Engineer: Which surface of the target does the binder cover? The target is a 4Fe-4S dicluster domain-containing protein from Thermoprotei: MQVQLFNSKLEVKIDNEKCDKCLICVKLCPTKAIYLKKDELEVNQDLCINCYGCVVVCPRKAIAIKRIDSVLGYCTLTI

The starting design is an 85-residue minibinder: SELADLYFDSRDTNKDLADVVDDKPEKVDKDMKDEITDTVAEIATAMAEAVEAAKNGDVDKADKAKKKLKKTIKKANKLIDEIAS

Computed backbone of the complex, before any changes:
Amino acid sequence: MQVQLFNSKLEVKIDNEKCDKCLICVKLCPTKAIYLKKDELEVNQDLCINCYGCVVVCPRKAIAIKRIDSVLGYCTLTI
Amino acid sequence: SELADLYFDSRDTNKDLADVVDDKPEKVDKDMKDEITDTVAEIATAMAEAVEAAKNGDVDKADKAKKKLKKTIKKANKLIDEIAS
């Protein structure tokens, strides 16, 4: 019968304009999903376990975890 | 399973810790920042160990991860309560 689909994926976003390159998040990450490449922090989303550790420790609050939901408006309304 | 429950509880605890730090930054001095960083790192590491234990079906590693998660969640909740008070 009715199927409610929240196709929610979590994505780590780094605001490199706020980031001061202190690298605390890189050192903390247990899967090394966050790394420095060409003077910018990048995230390998496949390695990330969404532990929120990097969000907690960033002194510039440059890291957020956002829900990616490409079908949220469509699936929610049709079901 | 208890391991999955502790894993998600740990994730939620770190999210709650992030929220209180953002909401009351004046309650967080340098010594508390250091304690928060250490506690969060312990939780993150134990969560990663839990994922590996589950992937490999490693019961001993899973038991160790559960014990670590329980201990570190208690530490994180004490920090959350202190900041929120």

Analyst: Its first two helices cover a largely hydrophobic patch, from target Leu28 and Pro30 across Ile49 to Val57, with Lys61 at the edge. All structures and outcomes here are computed, not measured in a lab.

Engineer: Taking that as the parent sequence, does L17S/M47F improve complementarity?

Analyst: No, predicted binding worsens sharply. In the parent, binder Leu17 rests on target Val56 and Met47 on target Cys51. This design has no reliable pose, so lost hydrophobic cover and crowding by the ring are only possible explanations.

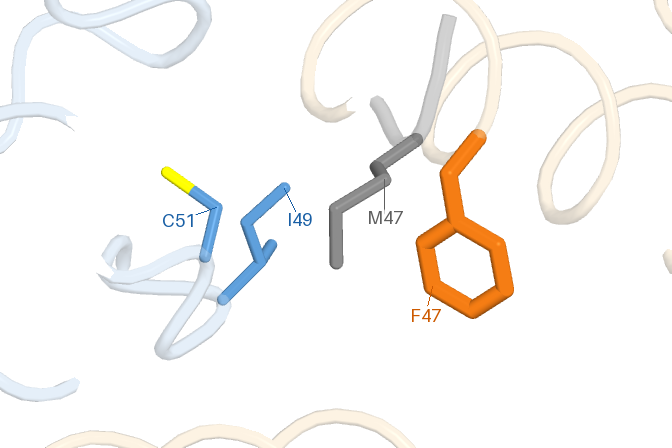
M47F overlaid on the parent's pose near target Ile49 and Cys51, with the old side chain gray, the new one orange and target residues blue. These views use one predicted model apiece and draw its polar contacts as dashes; only those that persist from model to model count as bonds in the text.

Engineer: How does D22H/T72A affect the bound state?

Analyst: It is predicted to be stabilised, and this becomes the parent sequence. On the first helix, Asp22 forms a salt bridge with target Lys61. His22 gives that up but hydrogen-bonds to the target's Val55 backbone, and to Lys61 through its own backbone. Binder Ala18 also reaches Val55. Position 72 makes no lasting contact, so histidine is the likelier contributor.

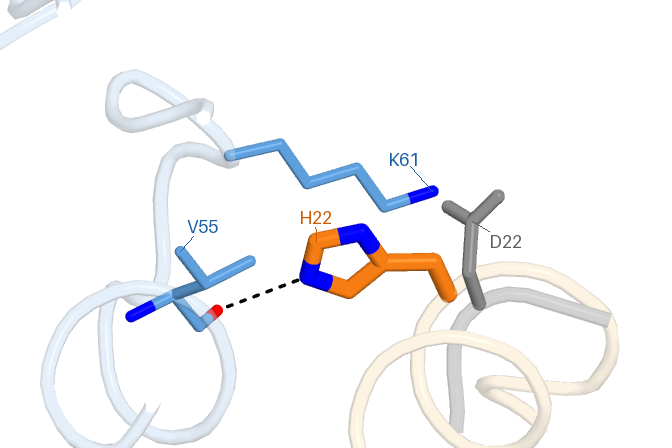
D22H beside target Val55 and Lys61.

Engineer: Is A41F/M47V bad news for binding?

Analyst: Yes, the prediction is worse. On the second helix, Phe41 meets target Leu28 as alanine does, while Val47 trades target Cys51 for Ile49. Binder Thr37 and Ala44 lose contacts too, suggesting the helix sits differently.

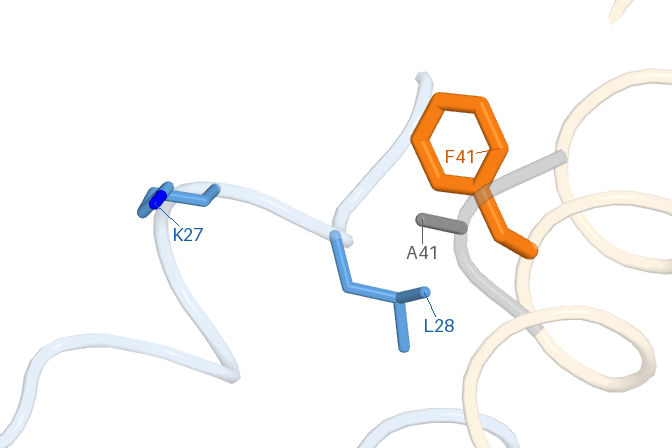
A41F near target Lys27 and Leu28.

Engineer: Characterise the effect of Y7A/A48L.

Analyst: Unfavourable: modelled binding suffers. Leu48 adds target Thr31 to alanine's contact with Pro30, but Ala7 cannot make tyrosine's hydrogen bond to the target's Ile49 backbone. That loss may outweigh the added packing.

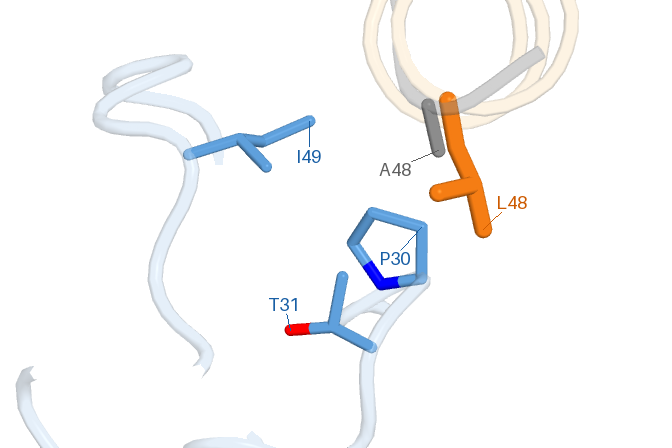
A48L near target Pro30, Thr31 and Ile49.

Engineer: True or false: F8M/K15R strengthens binding.

Analyst: False; predicted binding is essentially unchanged, so the parent stays. Binder Phe8 and Met8 both merely graze the target's N-terminal stretch. Arg15, long and positive like lysine, keeps the contact with target Tyr52.

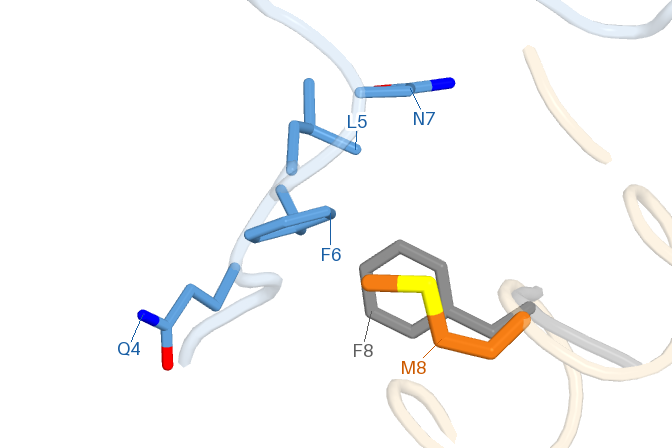
F8M beside target Gln4, Leu5, Phe6 and Asn7.

Engineer: Does R11Q/A65V give a better fit?

Analyst: Yes, predicted binding improves, and both replacements carry forward. Binder Arg11 lies against target Asn50 and Tyr52. Gln11 keeps Tyr52 and hydrogen-bonds to the Asn50 backbone, which the shorter amide may be better placed to reach. Position 65, on the third helix, stays off the target, though its share is not isolated.

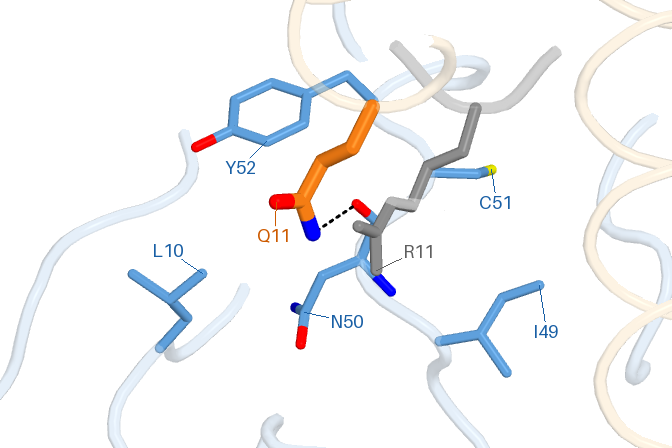
R11Q near target Asn50, Cys51 and Tyr52.

Engineer: What is the impact of L3M/L17K on the bound state?

Analyst: It is predicted to be greatly destabilised, with no trustworthy pose. Binder Leu3 only brushes target Leu77 and Ile79, whereas Leu17 covers Val56. Putting a charge against that valine is the more plausible cause.

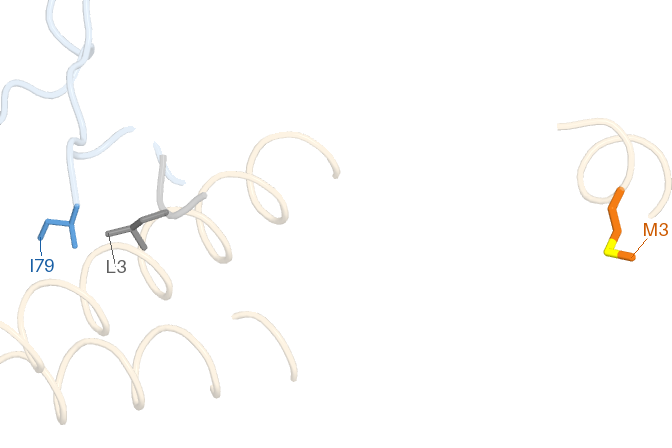
L3M overlaid on the parent's pose near target Ile79.

Engineer: Is A44G/M47I bad news?

Analyst: Yes, expected binding weakens. Binder Ala44 fits against target Pro30 and Cys51, which glycine hardly reaches. Ile47 keeps Cys51 and adds Ile49, but binder Ala41 leaves target Leu28. Glycine removes a methyl group and tends to loosen helices, though either replacement could be responsible.

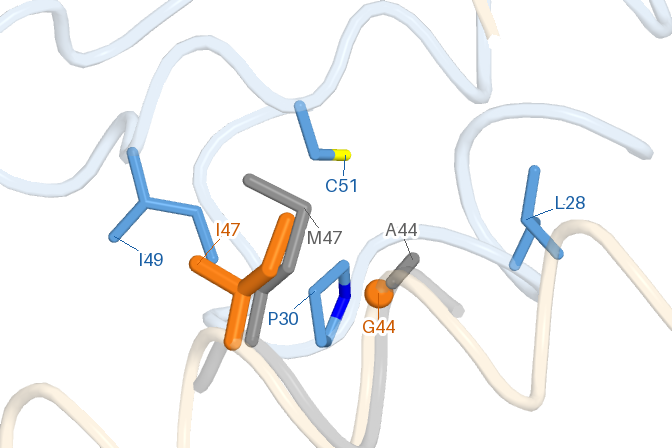
A44G/M47I near target Leu28, Pro30, Ile49 and Cys51.

Engineer: How would you characterise Y7E/V21A?

Analyst: Strongly unfavourable in the prediction. Glu7 loses tyrosine's hydrogen bond to target Ile49 and its packing against Leu77, and Ala21 loses a light touch on target Val56. Binder Leu17 and His22 also lose their hold on Val56 and Val55, so the first helix seems to loosen along its length.

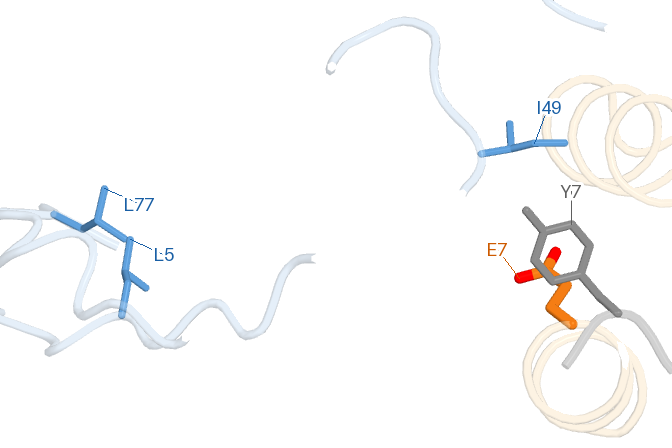
Y7E near target Leu5, Ile49 and Leu77.

Engineer: True or false: H22K/D29S tightens binding.

Analyst: False; computed binding gets weaker. Lys22 loses both hydrogen bonds made by His22 and only skims target Lys61, whose like charge may repel it. Binder position 29, in a loop, makes no steady contact either way.

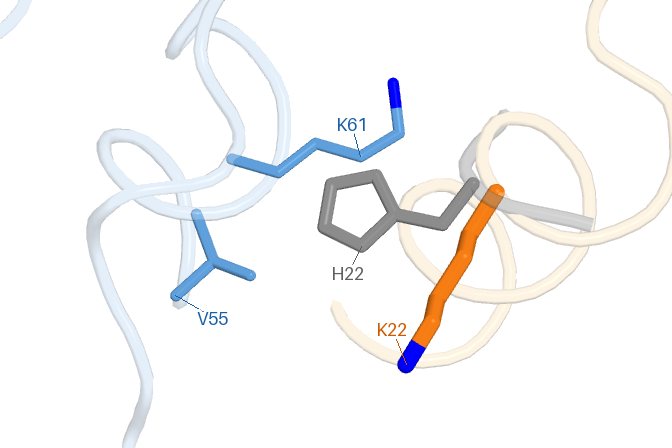
H22K beside target Val55 and Lys61.

Engineer: Does L17I/V51T improve complementarity?

Analyst: No, predicted binding is about the same. Ile17 covers target Val56 as leucine does, consistent with a need for a hydrophobic side chain there. Binder Thr51 gives up valine's packing on target Leu5 and just grazes Ile49, at no evident cost.

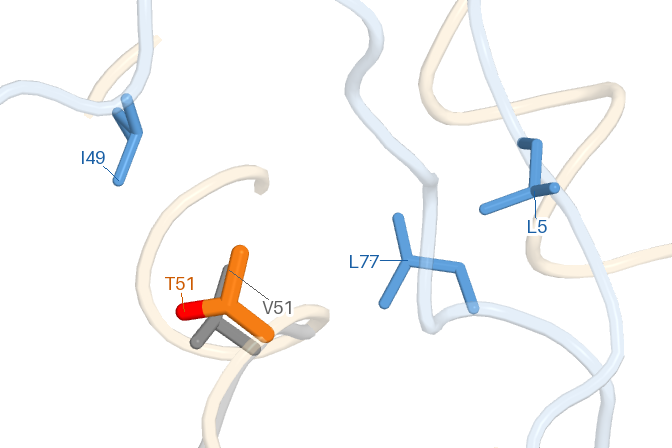
V51T near target Leu5, Ile49 and Leu77.

Engineer: What does V21K/V59E do to the bound state?

Analyst: The model leaves it essentially unaltered. Lys21 turns valine's light touch on target Val56 into a hydrogen bond with its backbone, while Glu59 drops a marginal contact with target Ile79. An added hydrogen bond need not bring a net gain.

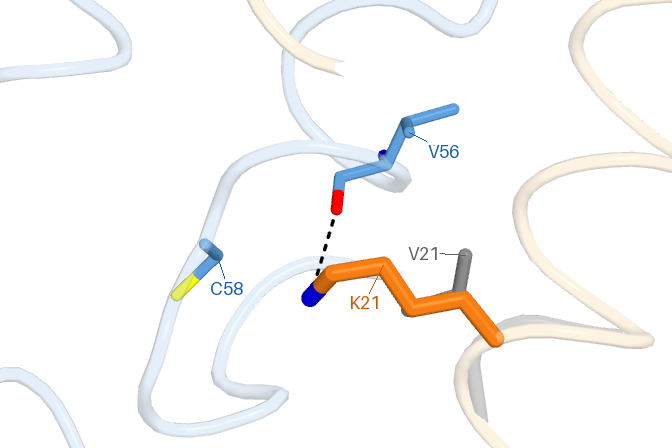
V21K near target Val56 and Cys58.

Engineer: Is G57M/A62N bad news for the binder?

Analyst: No, neither good nor bad in the prediction. Met57, in a binder loop, loses glycine's faint contact with target Met1. Asn62 gives up alanine's packing on target Ile79, but binder Ala54 takes it over, perhaps compensating.

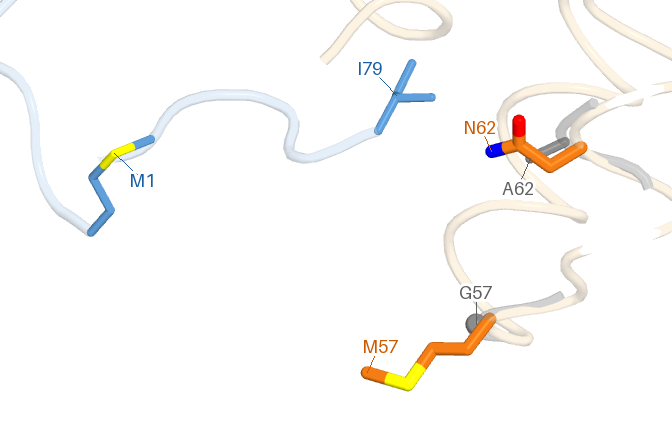
G57M/A62N near target Met1 and Ile79.

Engineer: Characterise the effect of A4H/A53M.

Analyst: Neutral: expected binding hardly moves. Binder Ala4 sits against target Leu77 and Ala53 brushes Ile79, and neither replacement keeps its contact. These contacts with the target's tail appear dispensable.

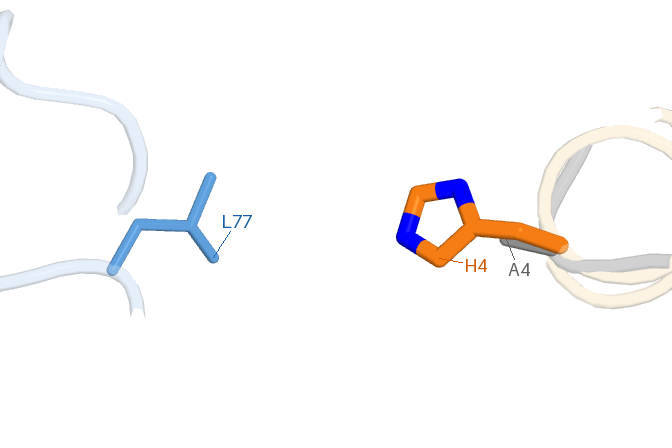
A4H near target Leu77.

Engineer: True or false: K33F/I43S strengthens binding.

Analyst: True, predicted binding improves, making this the parent sequence. On the second helix, Lys33 scarcely reaches target Pro59, whereas Phe33 lies against target Ile24 and Val57. Covering those hydrophobic side chains probably explains the gain, even though binder Asn14 loses its packing on target Tyr52. Position 43 has no steady target contact before or after, but is not varied separately.

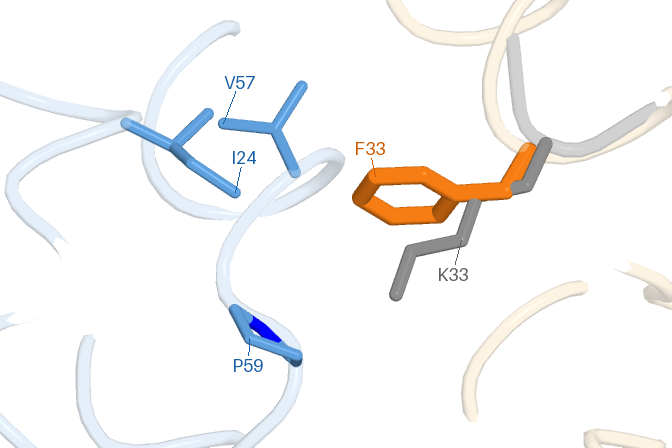
K33F near target Ile24, Val57 and Pro59.

Engineer: Does D9E/A48H improve the fit?

Analyst: No, modelled binding is about level with the parent's. Binder His48 keeps alanine's contact with target Pro30 and extends to Thr31, while position 9 stays clear of the target.

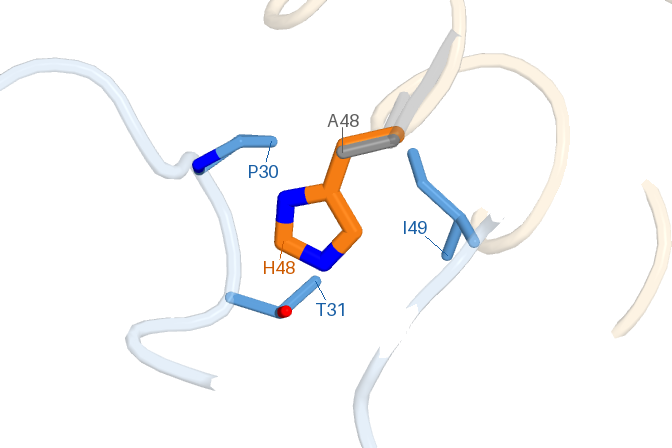
A48H near target Pro30, Thr31 and Ile49.

Engineer: And how does A48H/E52L affect the bound state?

Analyst: It is predicted to be essentially unaltered. His48 again adds target Thr31, and binder position 52 makes no lasting contact as glutamate or leucine. Position 48 apparently has room for a larger residue but gains little from it.

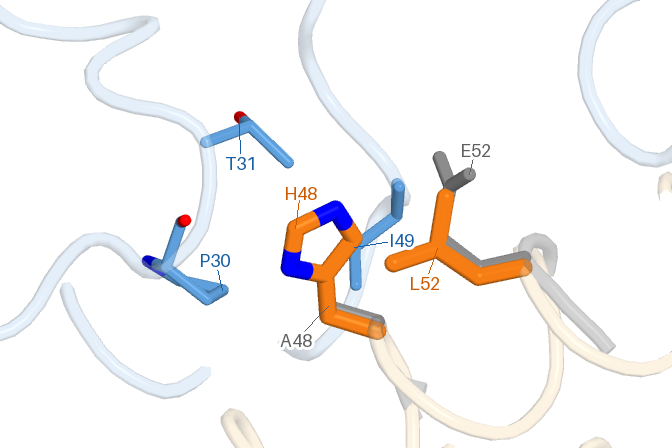
A48H/E52L with target Pro30, Thr31 and Ile49.

Engineer: Which design is best overall?

Analyst: The one carrying R11Q/D22H/K33F/I43S/A65V/T72A. It has a confidently modelled interface and is predicted to bind far better than the start: SELADLYFDSQDTNKDLADVVHDKPEKVDKDMFDEITDTVAESATAMAEAVEAAKNGDVDKADKVKKKLKKAIKKANKLIDEIAS

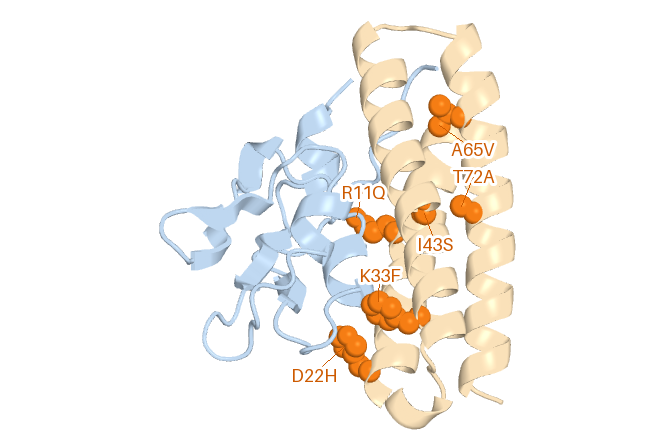
The final complex, with the target pale blue, the binder pale orange and side chains that differ from the start as orange spheres.

Engineer: So what does this target want from a binder?

Analyst: The predictions favour a first helix that hydrogen-bonds to the target's backbone: binder Tyr7 to Ile49, Gln11 to Asn50, Asn14 to Cys51 and His22 to Val55. That helix also supplies a long side chain at 15 against target Tyr52, and leucine or isoleucine at 17 over target Val56.

On the second helix, they favour an aromatic ring at 33 over target Ile24 and Val57, alanines at 41 and 44 against target Leu28 and Pro30, and methionine at 47 against target Cys51. Binder Thr37 and Val40 complete the packing. Position 48 and the contacts with the target's termini look tolerant.

Because replacements come in pairs, individual blame is inferred. Still, the predictions argue against removing binder Tyr7, putting serine or lysine at 17, placing lysine at 22, or reshaping the close fit at 41, 44 and 47.